The target is the head-tail adaptor protein from Eubacteriales.

Target sequence: MAKCRLTERIIIEEYISNNQNENGFDIEKWPEYYSCWCNYKTVNGKEYEAAKATQAQNIVTFTVRYCNKIKALLEKDATKKFRIKYKDKIFNIEYVNDFQNRHEWIDIKATEV

Starting minibinder: SEEEEEEEAIDEFVDEAAAFIDGKGSNKELMKHYRKLSNKMLKKGYRLIKREYGDEVKAIVADSGSSDDLVLGRKLVKKLLKKNQ

The predicted pose of the binder on its target:
């Protein structure tokens, strides 16, 4: 069991939209859903070159501990429902992975907006 | 529900305590989460931290003289608070 250094703090925000025809406006809100410690990794050498070829060089990985709140990020629609705020920057979630379905560490692949 | 609230409290404690092992976290937040825990919840939280940080946890509580997870959990919190001063 490999440990993961949890040195960064993130806020996971949940998308809320009020689509009321009577108001004539869509109001998008991103309230805090959960806040936790994580490991933060950017693309390294060879991965950077491959990512540049696909225009994905800004993909980063947030690794978090599995828990009930994080469980929601594993659902099919999670990339549309959640985003990550880190150091006042917003990241769109591209993919969420539970390594070998062990429910221990969760990798969140994200791109800076 | 009460079970969901307990699990969330345990998860918040474990999250903050794990960060202390990595040299982050704050005493204020650790105590805030720790105070919410019953003895049963602290035992669960300690087991989760030990599972992920076994070698570090063993080193931190090495002088406890106990194999009781509750005693070890309390010792861990005490040691982490001293470490972060």

Every structure and binding effect described here was predicted by computation rather than measured.

Round 1 changed the binder's aspartate 15 and leucine 48 both to phenylalanine, and the modeled complex suggested looser binding than the start. In helix 1, Asp15 had formed a salt bridge with target Arg9, packed against Cys36 and Trp37, and hydrogen-bonded to the Trp37 backbone, while Leu48 only grazed target Arg65. The variant could not be placed reliably, but losing the carboxylate was a plausible cause. The start remained the running best.

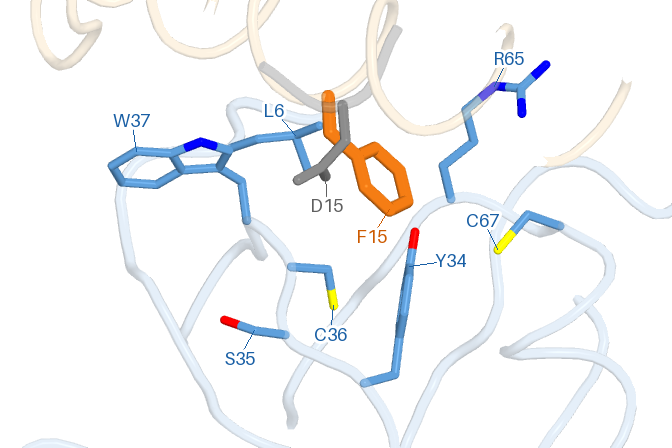
Aspartate 15 (gray) to phenylalanine (orange), with target residues including Cys36, Trp37 and Arg65 in blue. These views use one predicted model apiece and draw its polar contacts as dashes; the text follows the consensus of the predictions, so the two can differ.

Round 2 changed aspartate 22 to serine and glutamate 52 to leucine, giving a much stronger predicted binder. Ser22 kept the hydrogen bond to the target's Leu6 backbone and added a backbone hydrogen bond with Arg5. In helix 3, Glu52 had hydrogen-bonded to target Trp105 but sat near the like-charged Glu104, whereas Leu52 packed against both and against Arg65. Trading repulsion for nonpolar packing likely helped. Both substitutions were carried forward.

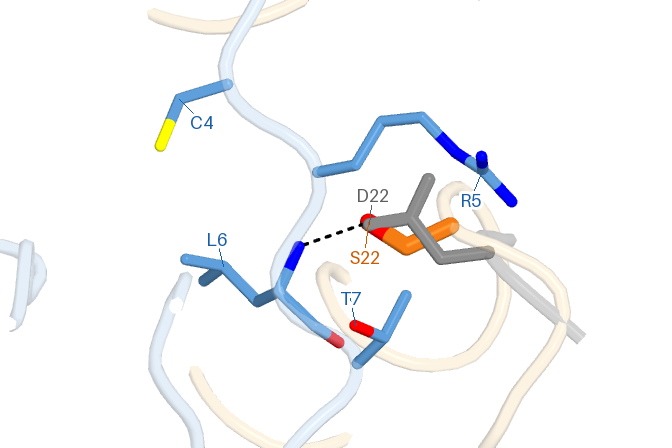
Aspartate 22 to serine, beside target Arg5 and Leu6.

In round 3, with aspartate 11 to histidine and glycine 25 to proline, the computed interaction was greatly weakened. His11 still hydrogen-bonded to target Arg65 and touched Cys67, but lost the aspartate's salt bridge to Arg65 and its bond to the Asn68 backbone. Pro25 made no lasting target contact and may have strained a loop that suited glycine. Either could have been responsible, and neither was kept.

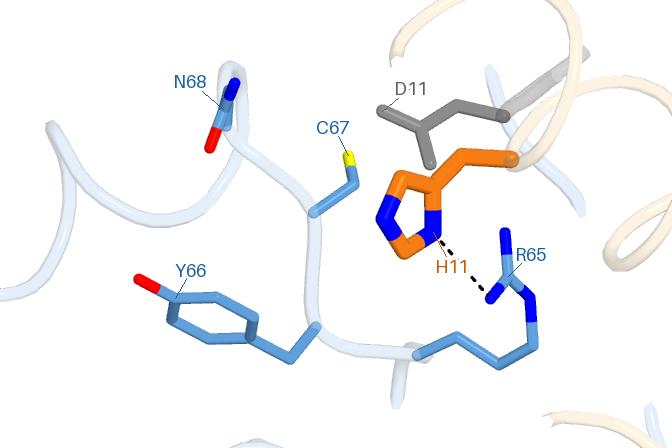
Aspartate 11 to histidine, near target Arg65, Cys67 and Asn68.

Round 4 paired aspartate 11 to glycine with glutamate 56 to lysine, and predicted engagement of the target waned sharply. The original acids had formed salt bridges with target Arg65 and Lys3, respectively. No dependable model of the complex emerged, though glycine can destabilize a helix and the new lysine might have repelled Lys3.

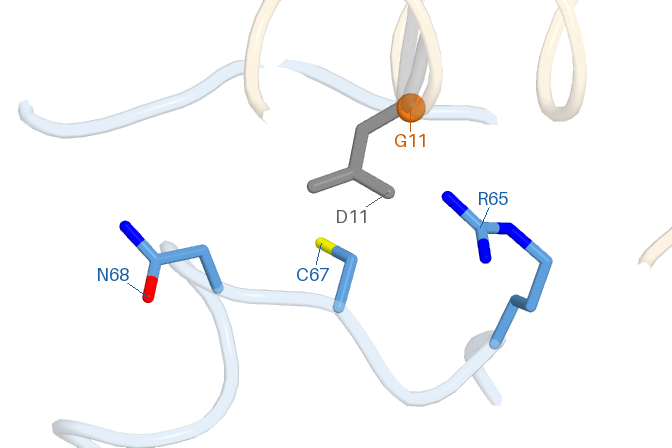
Aspartate 11 to glycine, overlaid on the earlier design's pose near target Arg65, Cys67 and Asn68.

For round 5, glutamate 56 to aspartate, binding was predicted to persist about unchanged. The shorter side chain in helix 4 gave up its packing and salt bridge with target Lys3, which suggested that this pairing contributed little. The running best kept Glu56.

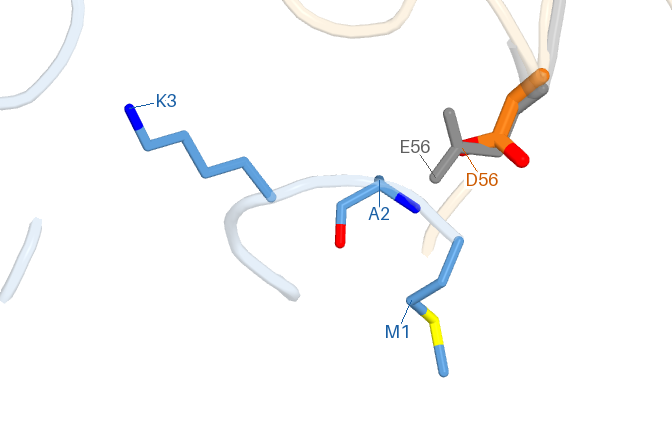
Glutamate 56 to aspartate, with target Met1, Ala2 and Lys3.

Round 6 took serine 22 to asparagine and arginine 51 to lysine, and the computed binding verdict was unfavorable. Asn22 still lay against target Arg5 and Leu6, but without the serine's hydrogen bonds. Lys51 touched target Glu104 yet lacked the arginine's salt bridge to it and its hydrogen bond to the Arg102 backbone. Both substitutions looked conservative, but polar contacts depend on reach and geometry, and either loss may have mattered.

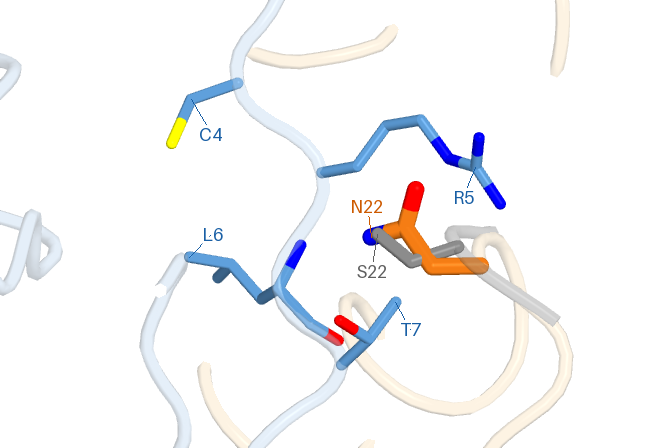
Serine 22 to asparagine, beside target Arg5 and Leu6.

Round 7 changed valine 14 to tryptophan, which the model suggested loosened binding. Val14 had rested against target Arg65, and the indole reached Leu6 and Trp105 as well. However, binder Asp11 lost its backbone hydrogen bond with target Arg65, and binder Arg51 stopped packing against target Glu104. The large ring may have gained its contacts by disturbing the fit elsewhere.

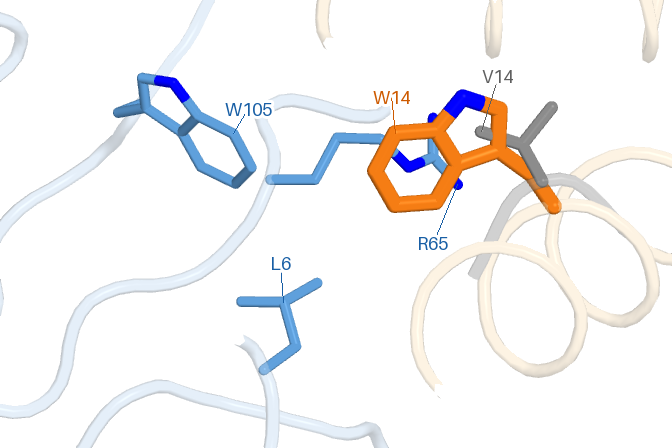
Valine 14 to tryptophan, with target Leu6, Arg65 and Trp105.

Carrying glutamate 16 to aspartate in round 8, the design was predicted to bind more weakly than the running best. Both acids hydrogen-bonded to target Trp37, so the contacts did not explain the difference.

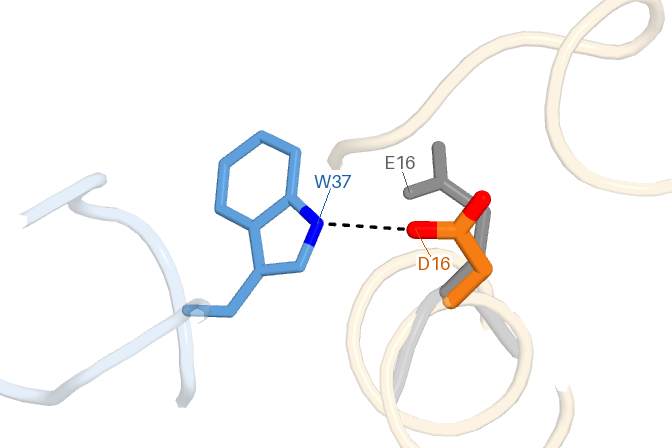
Glutamate 16 to aspartate, next to target Trp37.

In round 9, with aspartate 11 to glutamine and alanine 18 to methionine, the modeled interaction was strengthened. Ala18 had hardly reached target Leu6, whereas Met18 packed against Leu6, Arg65 and Trp105. Gln11 hydrogen-bonded to target Arg65, and binder Asp15 took over the salt bridge to that arginine. The flexible methionine plausibly filled unused nonpolar space, although its effect was not isolated. The pair joined the running best.

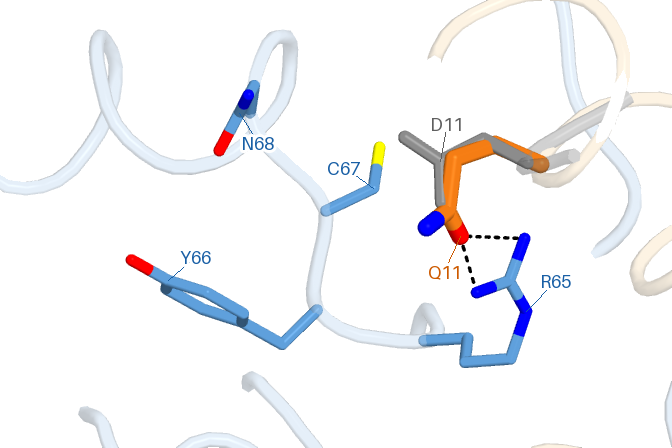
Aspartate 11 to glutamine, near target Arg65, Cys67 and Asn68.

Round 10 combined aspartate 15 to asparagine with leucine 52 to aspartate, and computed engagement fell steeply. The binder had no reliable placement, so any explanation rested on the old contacts. Asparagine lacked the charge that had paired with target Arg9 and Arg65, while Asp52 put an acid where leucine had packed beside target Glu104.

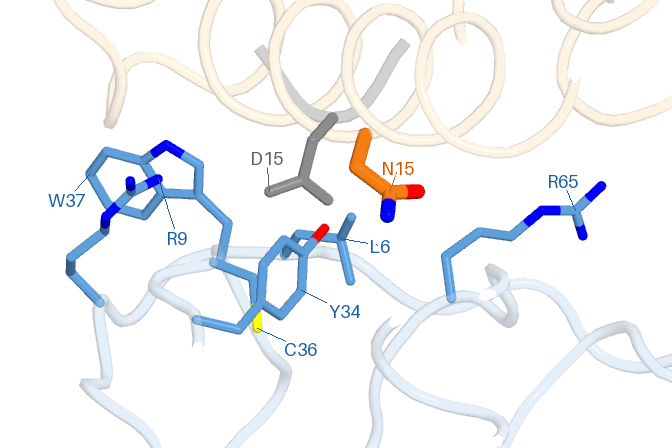
Aspartate 15 to asparagine, with target Arg9, Trp37 and Arg65.

For round 11, glutamine 11 to valine, predicted binding deteriorated badly. Val11 still touched target Cys67 but made no hydrogen bonds to Arg65. Further along the helix, binder Val14 lost contact with target Arg65, and binder Asp15 with target Arg9 and Cys36. A polar side chain at position 11 therefore seemed to help seat this whole stretch.

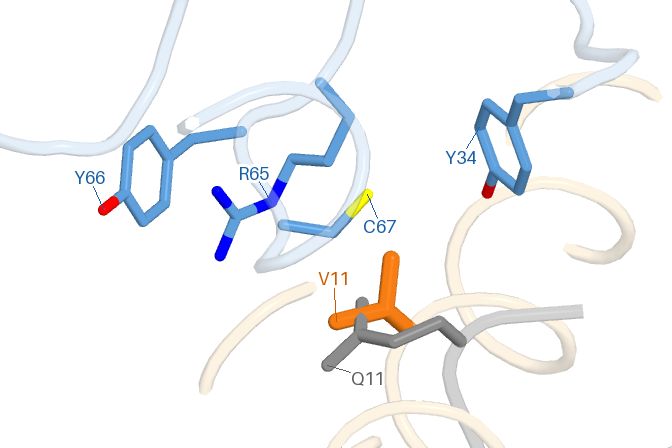
Glutamine 11 to valine, near target Arg65 and Cys67.

Round 12 took methionine 18 to isoleucine and aspartate 55 to glutamate, and the predicted verdict was strongly unfavorable. No trustworthy bound arrangement was found. Since Asp55 had made no consistent target contact, suspicion fell on position 18, where a shorter, branched side chain might not match the methionine's fit against target Leu6, Arg65 and Trp105.

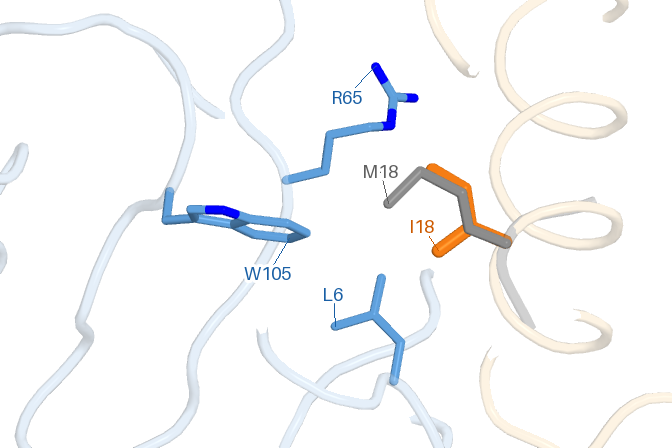
Methionine 18 to isoleucine, with target Leu6, Arg65 and Trp105.

Round 13 changed alanine 19 to glycine, and the modeled complex suggested tighter binding. Ala19 had packed against target Trp37, while Gly19 only brushed Trp37 and Leu6. Binder Asp15 also lost its packing against target Trp37 and its salt bridge with Arg65. These losses did not explain the gain, though removing the methyl may have let the helix settle differently. This variant became the running best.

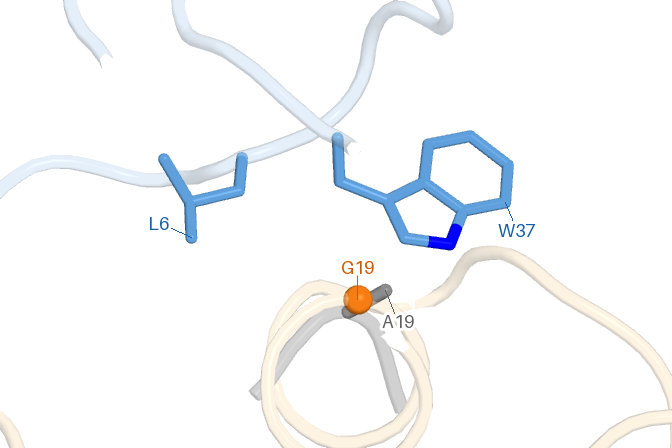
Alanine 19 to glycine, beside target Leu6 and Trp37.

With glutamine 11 to tryptophan and tyrosine 53 to valine in round 14, the binder was expected to be far weaker. Its position on the target was uncertain. Tyr53 had hydrogen-bonded to the target's Cys4 backbone and lain against Leu6 and Trp105, a role valine was unlikely to fill. Tryptophan may also have been too bulky to replace glutamine beside target Arg65.

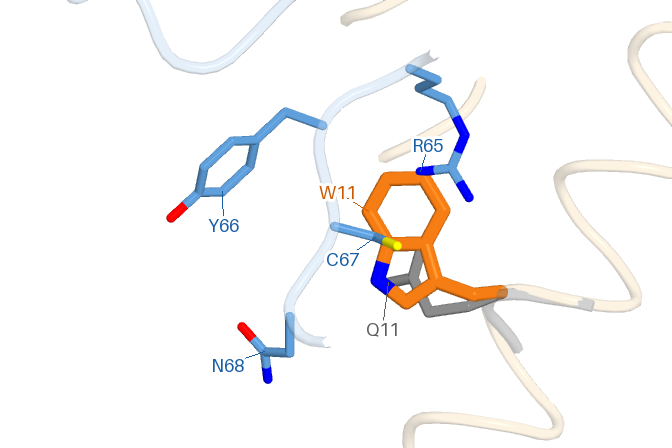
Glutamine 11 to tryptophan, overlaid on the earlier design's pose near target Arg65 and Cys67.

In round 15, with leucine 52 to arginine, the computed interaction was weakened. Arg52 still packed against target Arg65 and Trp105, but lost contact with Glu104 instead of forming a salt bridge with it. A positive charge so near target Arg65 was probably a poorer match than neutral leucine.

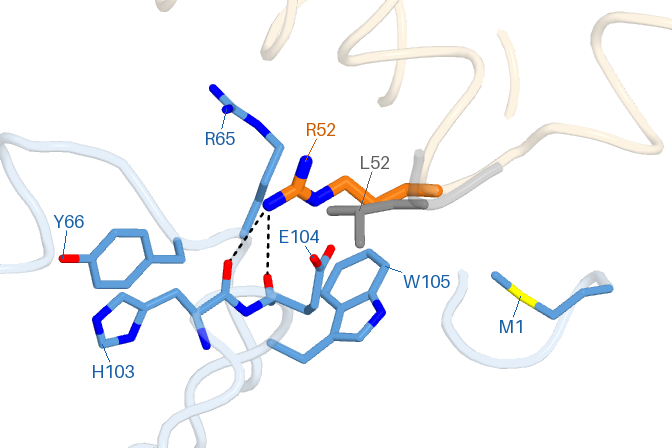
Leucine 52 to arginine, among target Arg65, Glu104 and Trp105.

Round 16 paired glutamine 11 to tyrosine with aspartate 15 to tryptophan, and predicted engagement dropped markedly. The model gave no convincing placement. Large aromatics had replaced the residues that bonded to target Arg65, Arg9 and the Trp37 backbone, so lost polar contacts and crowding were both reasonable explanations.

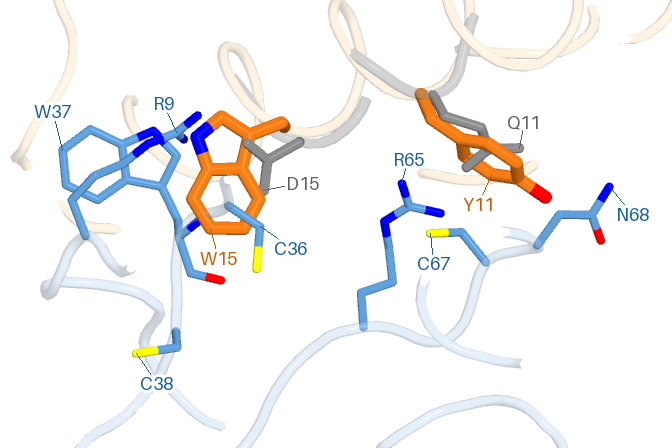
Glutamine 11 to tyrosine and aspartate 15 to tryptophan, overlaid on the earlier design's pose near target Arg9, Trp37 and Arg65.

For round 17, valine 14 to leucine with leucine 52 to alanine, modeled binding deteriorated severely. Leu14 scarcely met target Arg65, and Ala52 kept contact with target Trp105 but no longer reached Arg65 or Glu104. Binder Gln11 also lost its hydrogen bonds to Arg65, and binder Met18 its packing against Trp105. Together, the substitutions appeared to unravel the cluster around the target's arginine.

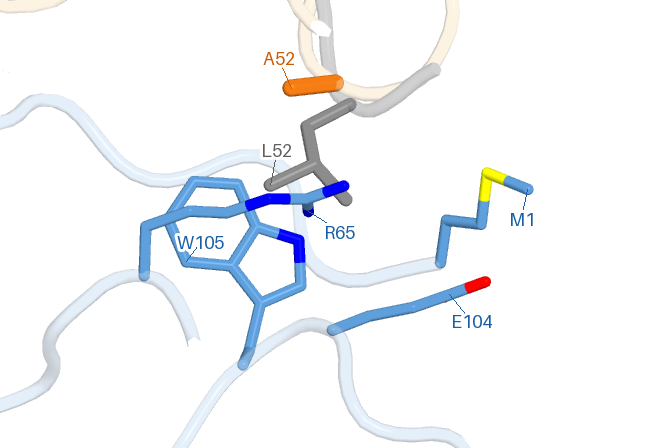
Leucine 52 to alanine, among target Arg65, Glu104 and Trp105.

Round 18 returned serine 22 to aspartate, and the computed verdict was roughly neutral. Asp22 lost the backbone hydrogen bond with target Arg5, but kept the packing against Arg5 and Leu6 and the bond to the Leu6 backbone. This hinted that Leu52 had supplied most of the gain in round 2, although the surrounding sequence had since changed. Ser22 stayed.

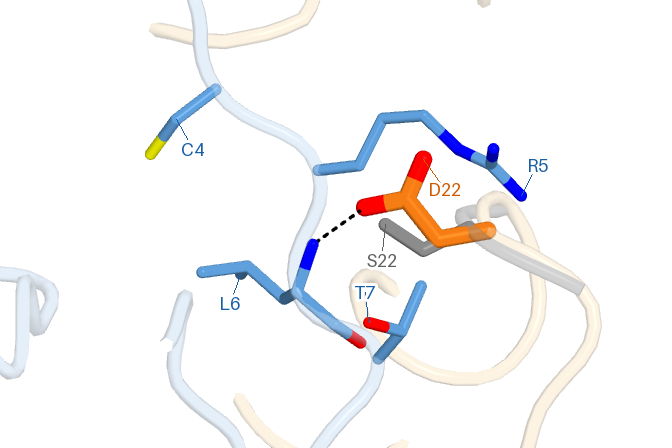
Serine 22 to aspartate, beside target Arg5 and Leu6.

Round 19 changed aspartate 15 to threonine, and the prediction pointed to much looser binding. As with every other replacement of Asp15, the binder could not be positioned with confidence, and this time no second substitution shared the blame. The carboxylate's salt bridge to target Arg9 and hydrogen bond to the Trp37 backbone likely served as an anchor.

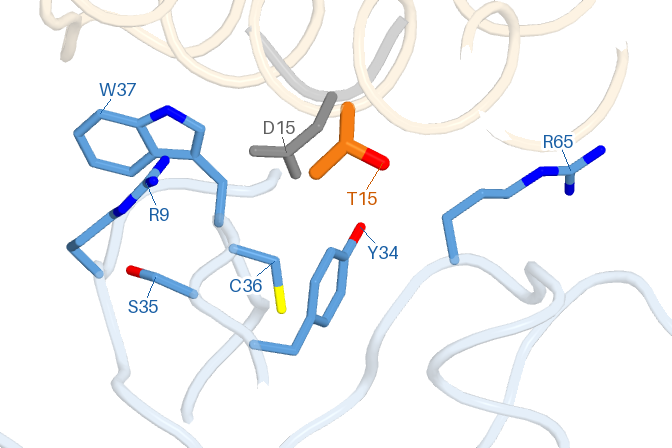
Aspartate 15 to threonine, with target Arg9, Cys36 and Trp37.

The best design overall came from round 13, with a confidently modeled interface and far better predicted binding than the start. It carried aspartate 11 to glutamine, alanine 18 to methionine, alanine 19 to glycine, aspartate 22 to serine and glutamate 52 to leucine.

Final sequence: SEEEEEEEAIQEFVDEAMGFISGKGSNKELMKHYRKLSNKMLKKGYRLIKRLYGDEVKAIVADSGSSDDLVLGRKLVKKLLKKNQ

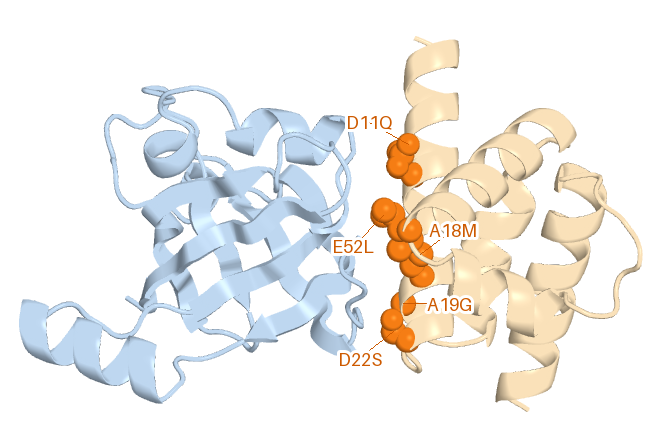
The final complex, with the target in pale blue, the binder in pale orange and side chains that differ from the start as orange spheres.

Against this target, the predictions favored polar anchors beside a closely fitted nonpolar patch. The binder's anchors were an aspartate at 15, facing target Arg9 and the Trp37 backbone, and a hydrogen-bonding residue such as glutamine at 11, facing target Arg65. Binder Val14, Met18, Leu52 and Tyr53 covered the patch formed by target Leu6, Arg65 and Trp105. Around it, the models preferred glutamate at binder position 16, glycine at 19, serine or aspartate at 22 and possibly arginine at 51, while the salt bridge from 56 seemed dispensable.

The predictions argued against replacing Asp15, and against valine at 11, tryptophan at 14 or a charged residue at 52. Aromatics at 11, isoleucine at 18 and smaller side chains at 52 or 53 were also disfavored, though each was seen only alongside another substitution.